Side chain substitutions in a minibinder for a response regulator

The target is a two-component system response regulator: MTVRVLIVDDHPVVRAGIAALLAGEPGFEVIGECASAEEAVRFATAQKPDVVLMDLQLGDGPDGVSATERLTALPDPPKVLVLTTYDAELDITRAVAAGATGYLLKAGPPEDLFKGIHAAARGETALAPQVAARLFGHMRAPAPALSPRETEIVQLVAEGLINRQIAARLFISEATVKTHLVHIYDKLGVDSRAGAVAVATERRIIRN

The starting design is a 69-residue minibinder: MPFFSADWFVYLLERGPDAPDADALDKLYDLIREDEDFAPYLEEKEEEHPELFREFEERRERRERRRRR

Here is the predicted structure of the unmutated complex.
Amino acid sequence: MTVRVLIVDDHPVVRAGIAALLAGEPGFEVIGECASAEEAVRFATAQKPDVVLMDLQLGDGPDGVSATERLTALPDPPKVLVLTTYDAELDITRAVAAGATGYLLKAGPPEDLFKGIHAAARGETALAPQVAARLFGHMRAPAPALSPRETEIVQLVAEGLINRQIAARLFISEATVKTHLVHIYDKLGVDSRAGAVAVATERRIIRN
Amino acid sequence: MPFFSADWFVYLLERGPDAPDADALDKLYDLIREDEDFAPYLEEKEEEHPELFREFEERRERRERRRRR
């Protein structure tokens, strides 16, 4: 069974490389190449590929997540398999929410690409092990996450309370507050109270 | 990091003589060499695999000579 593939990437070397890889393998037909989200949606609407290989970074226009949302909303939609570089952790969550069937790395072995396209064509999830690990790590509360108590303490620091006031508010000793602050600083990678508030606010751990 | 295209090219060369895609392989080689971000990685691969690249270039030259006849 031949899988009809659309390649979407704004870099001509990448498109040519993927096309050459697929041309050397039985079971694939590259039916088109697009450099933008708009081209990809127009092409897929008209030509109905089985699988779209989608780069999420498509230059200055709408990105590949936007294209994925539009493609998955089509009647009888194609399967979208994201290909990305190693820096795309936040984009993984967005791509899954947009309806991507799989997520692979460009730097991964070509055999993973071939298997991933076939899996996507069958509607099966295709995740590179490195991508799967990042996705699961994001979903779990990783070891660097602040505990509920640590979050309460950082919130009170952001509100301007000194250690004695925090201790009184939470019914613990000042020594216990200091111990929590040491762990908070270590987990957030900071060395000051102001740094802790800034990083916790930035990461949306607290509201300030 | 655009190193993966040079890895893909070497992968294709090592797969051996899948001649049906000789034009795709030539195109990929030329595109990588013309791109300032990708070309250094191809040069590194050529140093690591000198006989493989020599064989590619010799096969390509023979195809070009046949087309001129």

The site centers on a target helix running from Pro12 to Gly24, where small residues (Ala16, Gly17, Ala20) lie among larger hydrophobic ones (Val13, Val14, Ile18, Leu21). The target's His11 and Glu25 flank this helix, and its Lys106, Ala107, Pro110 and Glu111 lie alongside.

The binder's first helix presents Phe3, Phe4, Trp8, Tyr11, Leu12 and Arg15 to this surface. Its second helix adds Ala24 and Leu28, followed by Asp35 in a loop and Phe38 in the third helix.

Every structure and every effect on binding described here is predicted by computation, not measured. Each design is compared with its parent, the best design so far, and substitutions are always in the binder.

1. Valine in place of Ile32, with isoleucine in place of Phe38, is computed to be unfavorable. Position 32 only grazes target Val13 in either form. Phe38 rests against target His11 and Val13, whereas isoleucine reaches just Val13. That valine also gains contact with binder Leu31 and loses it with binder Asp35. A branched side chain may be a poor substitute for the flat ring, though neither substitution is tested alone.

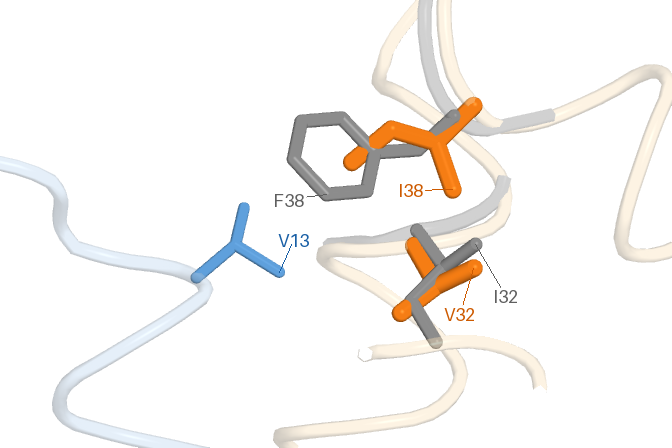
Isoleucine in place of Phe38 and valine in place of Ile32 beside target Val13, with old side chains gray, new ones orange and target residues blue. Only one of the repeated predictions is pictured each time, with dashes for its possible hydrogen bonds; the discussion ignores those that don't recur across predictions.

2. Tyrosine in place of both Phe38 and His49 is predicted to be neutral, and the parent stays. Tyr38 keeps the packing on target Val13 but not on His11, while loop position 49 has no lasting contact before or after. Set beside the previous design, this suggests that an aromatic ring at 38 matters more than its contact with the histidine.

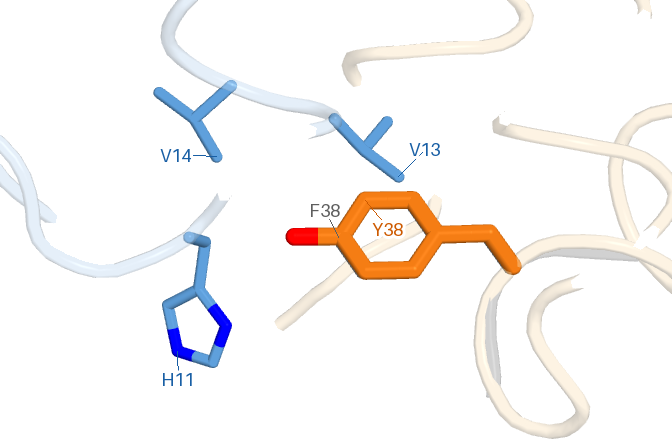
Tyrosine in place of Phe38, near target His11, Val13 and Val14.

3. With phenylalanine in place of Leu12 and asparagine in place of Asp21, the design comes out far behind in the prediction. In the parent, Leu12 lies against target Ala20 and Leu21, and the binder's Asp21 brushes target Ala23. The new binder cannot be placed reliably, so its contacts are unknown. One possibility is that the ring is too bulky for the space leucine fills.

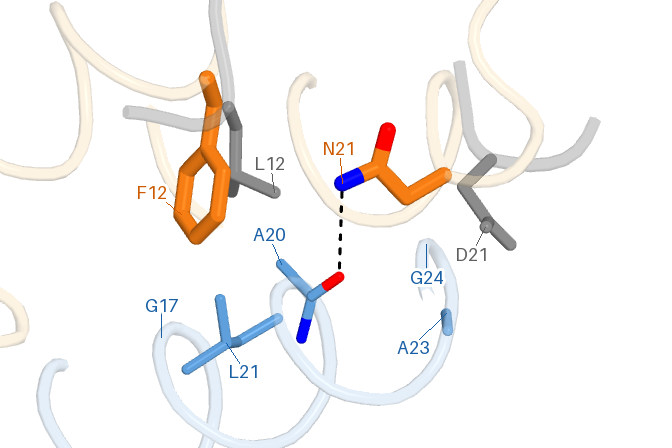
Phenylalanine in place of Leu12 and asparagine in place of Asp21, with target Gly17, Ala20, Leu21, Ala23 and Gly24.

4. Glycine in place of Met1 and tryptophan in place of Ala24 are together disfavored by the calculation. The binder's first residue merely trades a faint touch on target Tyr86 for one on Thr85. Ala24 sits on target Ala20, and tryptophan spreads further, over target Ala19 and Ala23 as well. The wider coverage brings no net gain, and the contacts do not show why.

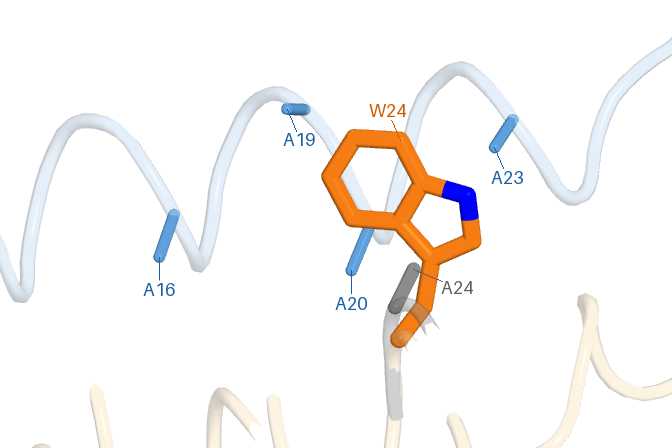
Tryptophan in place of Ala24, with target Ala16, Ala19, Ala20 and Ala23.

5. Isoleucine in place of both Phe3 and Leu31 is predicted to destabilize the complex. Phe3 leans on target Ala107, but the shorter Ile3 finds no steady partner. Position 31 goes from skimming target Pro12, Val13 and Ala16 to packing against Val13. The loss at position 3 may outweigh that gain, and isoleucine, which branches close to the backbone, generally suits a helix less well than leucine.

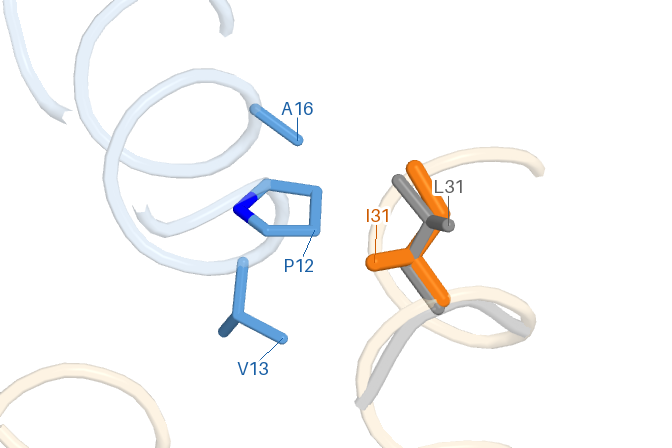
Isoleucine in place of Leu31, near target Pro12, Val13 and Ala16.

6. Phenylalanine in place of Asp21, with serine in place of Phe38, is predicted to be strongly deleterious. The new ring settles on target Ala23 and Gly24, where aspartate hardly reached Ala23. Serine, however, gives up the packing on target His11 and only grazes Val13, and the binder shifts on the target. Removing the large side chain at 38 plausibly loosens that end of the interface.

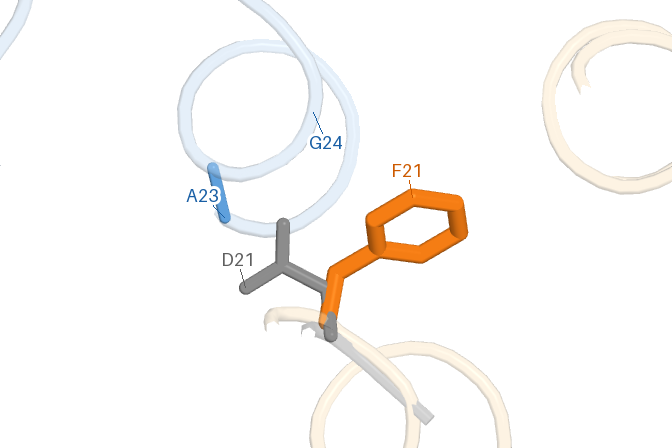
Phenylalanine in place of Asp21, beside target Ala23 and Gly24.

7. Valine in place of Leu28 and asparagine in place of Asp35 are computed to be highly unfavorable. In the parent, Leu28 covers target Ala16 and Gly17, while Asp35 hydrogen-bonds to target His11 and rests on Val13. No dependable arrangement emerges for the new complex. Valine may be too short, and asparagine lacks the charge that can strengthen a hydrogen bond to histidine, but both explanations are conjecture.

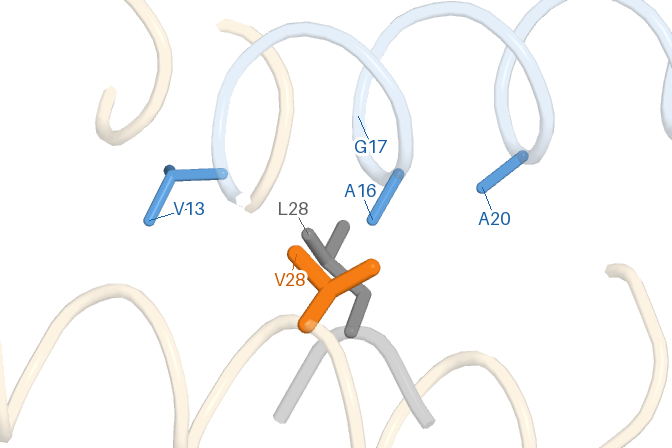
Valine in place of Leu28, with target Val13, Ala16, Gly17 and Ala20.

8. Histidine in place of Trp8, together with methionine in place of Tyr11, is heavily disfavored by the calculation. Trp8 spans target Val14, Gly17, Ile18, Leu21 and Lys106. Tyr11 lies against target Leu21, Pro110 and Glu111, hydrogen-bonding to the glutamate. The new binder's position is uncertain, but histidine offers much less hydrophobic surface than tryptophan and methionine has no hydroxyl, so both could contribute.

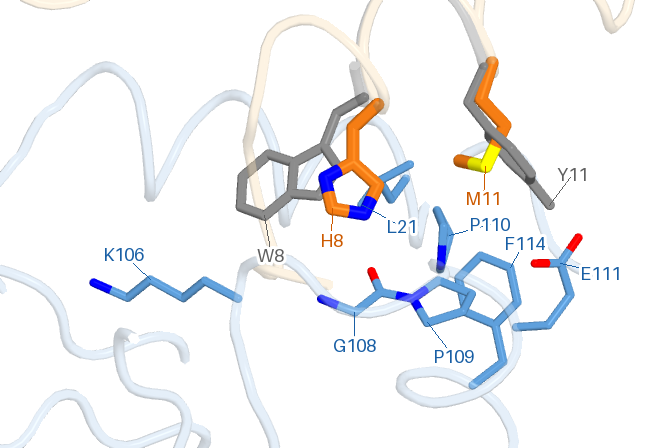
Histidine in place of Trp8 and methionine in place of Tyr11, overlaid on the parent's pose near target Leu21, Lys106, Pro110, Glu111 and Phe114.

9. Leucine in place of Trp8 and tryptophan in place of Asp35 are predicted to destabilize the complex severely. Again there is no trustworthy placement from which to read new contacts. Leucine is hydrophobic but probably cannot bridge from the target helix to target Lys106 as tryptophan does. The design also removes the carboxylate that meets target His11, so the cause cannot be assigned.

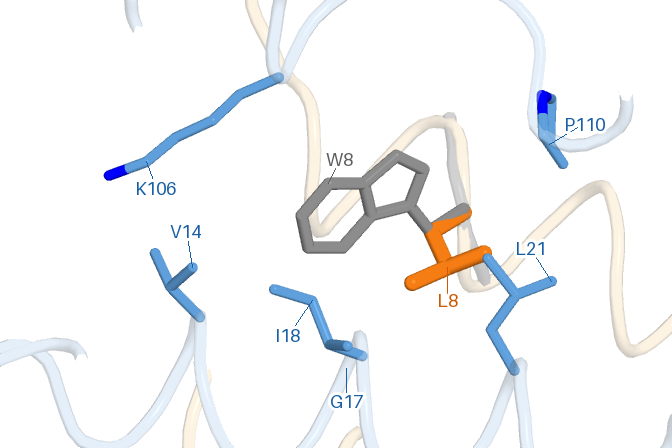
Leucine in place of Trp8, with target Val14, Gly17, Ile18, Leu21, Lys106 and Pro110.

10. A design with tryptophan in place of Phe4 and glycine in place of Arg15 falls far behind in the prediction. Phe4 contacts target Val14 and Lys106, whereas the larger tryptophan holds only Lys106. Glycine erases the salt bridge to target Glu25, and its flexibility may also weaken the binder's first helix. Either loss could account for the result.

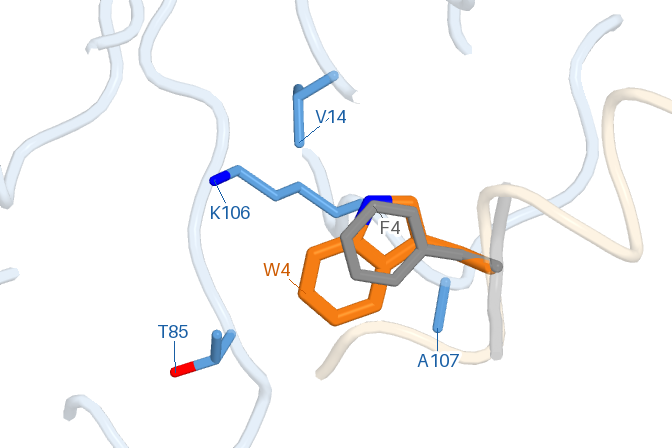
Tryptophan in place of Phe4, near target Val14, Thr85, Lys106 and Ala107.

11. Arginine in place of Tyr11, with methionine in place of Leu28, is predicted to be very deleterious. Arginine could in principle pair with target Glu111, but the modeled complex is too uncertain to show it. A charged chain seems ill suited to replace a ring lying on target Leu21 and Pro110, and flexible methionine may sit less securely than leucine on target Ala16 and Gly17.

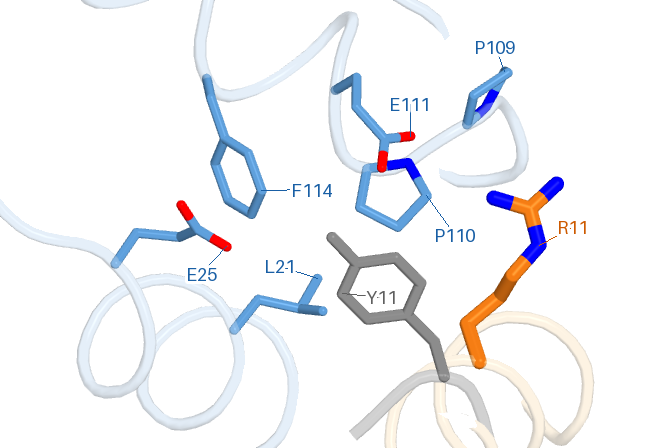
Arginine in place of Tyr11, with target Leu21, Glu25, Pro110, Glu111 and Phe114.

12. Alanine in place of Ser5 and leucine in place of Glu57 are computed to be favorable, and this design becomes the parent. Position 5 grazes target Val13 as before, and position 57, in the fourth helix, still makes no steady contact. Binder Ala24 even loses its packing on target Ala20. The contacts do not explain the gain, although alanine's preference for helices might steady the binder's first helix.

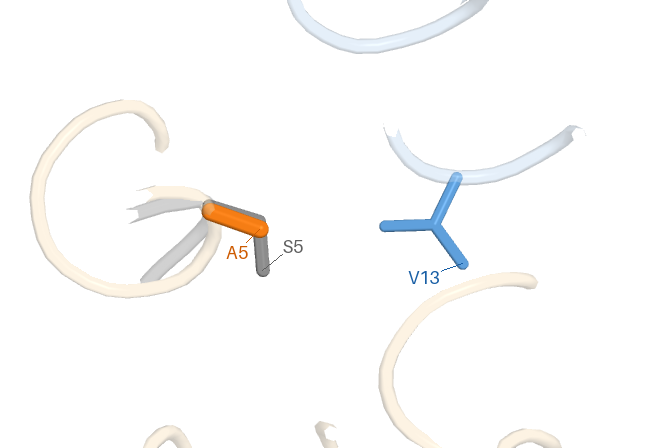
Alanine in place of Ser5, beside target Val13.

13. Glutamine in place of Trp8, with phenylalanine in place of Asp35, comes out behind the new parent in the prediction. In this parent, Trp8 also hydrogen-bonds to the backbone of target Lys106. Glutamine loses that bond and retains only target Gly17 and Leu21. Phe35 packs against target His11, Pro12 and Val13 without aspartate's hydrogen bond. Elsewhere, binder Phe3 moves from target Ala107 to Arg193 and Ala194, and binder Pro20 meets target Gly24, apparently without making up the losses.

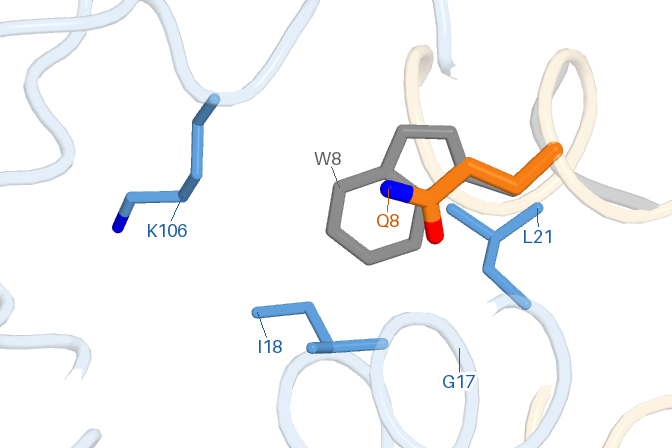
Glutamine in place of Trp8, with target Gly17, Ile18, Leu21 and Lys106.

14. Valine in place of Met1 and arginine in place of Lys27 are predicted to be deleterious. Where Met1 brushes target Thr85, Val1 packs against target Asp191 and hydrogen-bonds to it through the binder's backbone. In the second helix, Arg27 loses lysine's faint touch on target Ala16. The contacts look richer overall, so they leave this outcome unexplained.

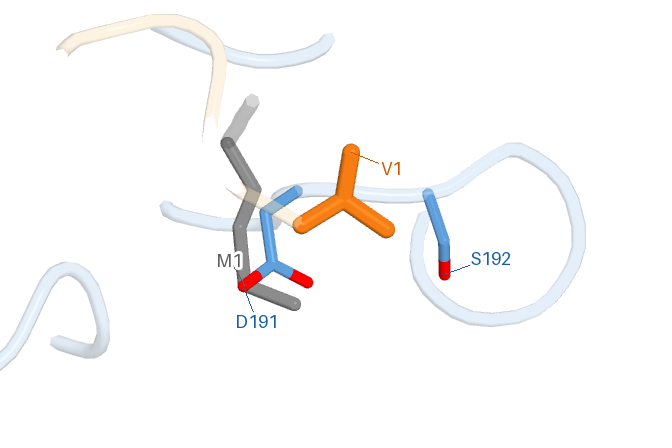
Valine in place of Met1, near target Asp191 and Ser192.

15. Leucine in place of both Trp8 and Ile32 is strongly disfavored by the calculation. The binder has no reliable position afterward. Because Ile32 scarcely touches target Val13 and leucine is a mild replacement for it, the likelier cause is at position 8, where leucine can supply neither tryptophan's broad surface nor its hydrogen bond to the backbone of target Lys106.

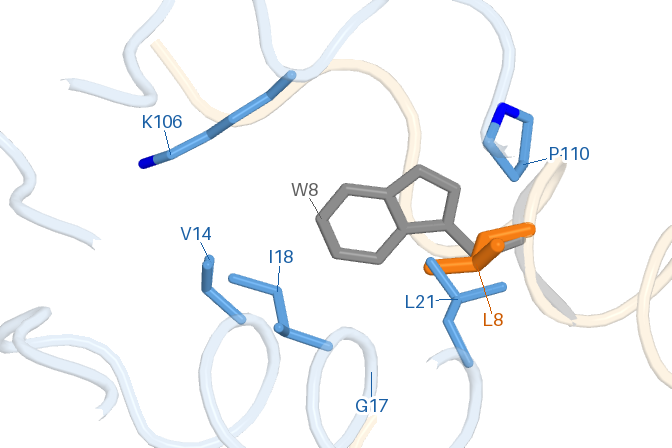
Leucine in place of Trp8, overlaid on the parent's pose with target Val14, Gly17, Ile18, Leu21, Lys106 and Pro110.

16. Leucine in place of Met1, with tyrosine in place of Ile32, is computed to be highly unfavorable. Position 1 loses its light touch on target Thr85. Tyr32 presses on target Val13, which isoleucine only grazed, and binder Phe4 gains target Ala107. Yet target His11 loses both its hydrogen bond with binder Asp35 and its packing with binder Phe38, suggesting that the bulky tyrosine displaces its neighbors.

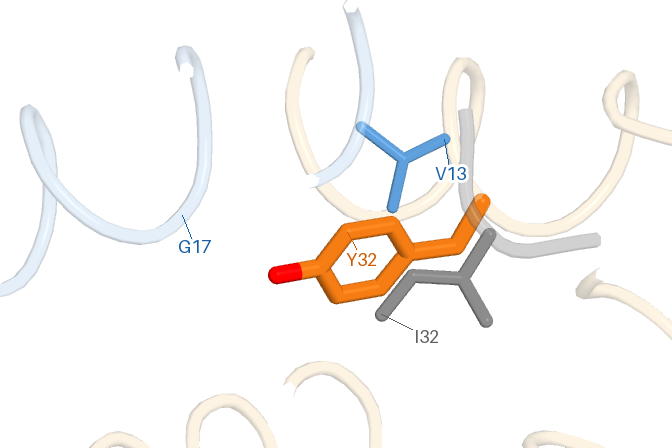
Tyrosine in place of Ile32, beside target Val13 and Gly17.

17. Valine in place of Leu28 and aspartate in place of Phe38 are predicted to destabilize the complex. Valine keeps target Ala16 but no longer reaches Gly17. Asp38 leaves target His11 and hardly meets Val13, and binder Asp35 loses its hold on both, perhaps because the nearby carboxylates repel. Binder Phe4, Lys27 and Leu31 pick up target Ala107, Ala16 and Pro12 respectively, which appears insufficient.

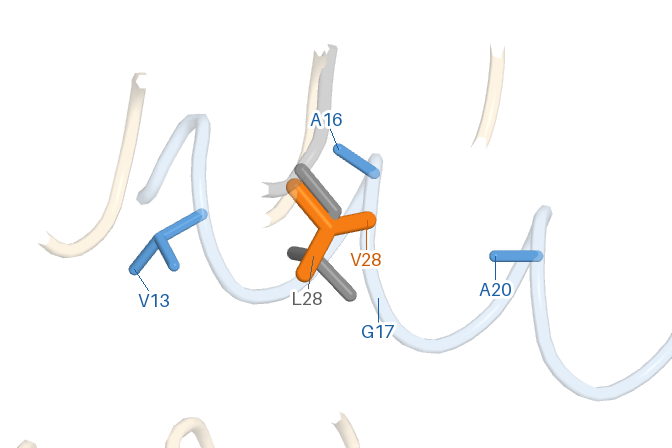
Valine in place of Leu28, near target Val13, Ala16, Gly17 and Ala20.

18. Arginine in place of Pro20, with phenylalanine in place of Leu28, is predicted to be beneficial, and both are kept. In the binder's loop, Pro20 rests on target Ala23, while arginine only skims Gly24. Phe28 retains target Ala16 and Gly17 and extends to Ala20. Binder Phe4, Ala24 and Leu31 also gain packing on target Thr85, Ala20 and Val13 respectively. A rigid, flat ring plausibly covers the patch of small residues better than leucine, valine or methionine, though its effect cannot be separated from the loop substitution.

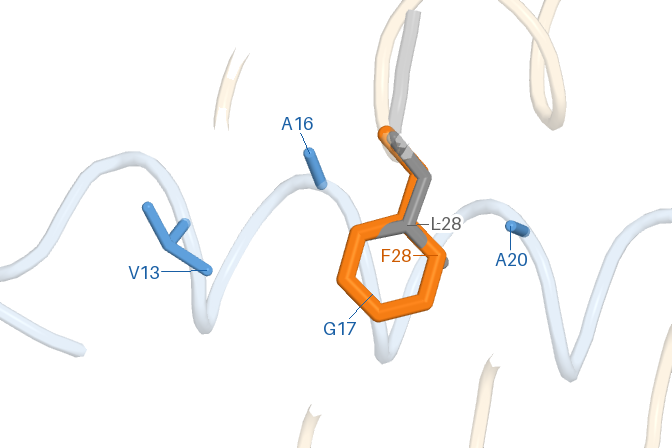
Phenylalanine in place of Leu28, with target Val13, Ala16, Gly17 and Ala20.

The best design overall is design 18, which carries alanine in place of Ser5, arginine in place of Pro20, phenylalanine in place of Leu28 and leucine in place of Glu57. It comes out far ahead of the starting design in the prediction, and its interface is modeled with confidence.

Its sequence is: MPFFAADWFVYLLERGPDARDADALDKFYDLIREDEDFAPYLEEKEEEHPELFREFLERRERRERRRRR

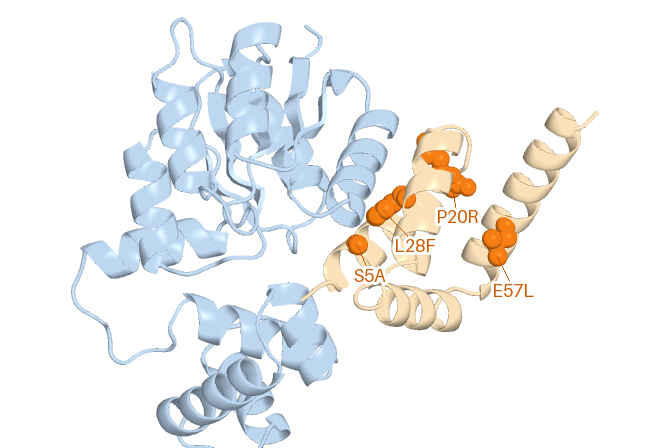
The whole final complex, with the target pale blue, the binder pale orange and the side chains that differ from the start as orange spheres.

For this target, the predictions favor a binder whose first helix presents a largely aromatic face. Tryptophan at 8 lies over target Gly17 and its hydrophobic neighbors and hydrogen-bonds to the backbone of target Lys106. Tyrosine at 11 packs against target Leu21, Pro110 and Phe114 and hydrogen-bonds to Glu111. Around them, the favored designs keep phenylalanines at 3 and 4, leucine at 12, and arginine at 15, which pairs with target Glu25 and bonds to the backbone of Gly24.

Further along the binder, the predictions favor a small residue at 24, phenylalanine at 28 over the target's alanine and glycine patch, aspartate at 35 for target His11, and an aromatic ring at 38 against target Val13. They disfavor designs that remove the rings at 3, 8, 11 or 38, shorten position 28, or add bulk at 4, 12, 24 or 32, and extra contacts at the rim are no guarantee of a predicted gain. Since the substitutions all come in pairs, each preference for a single position remains an inference.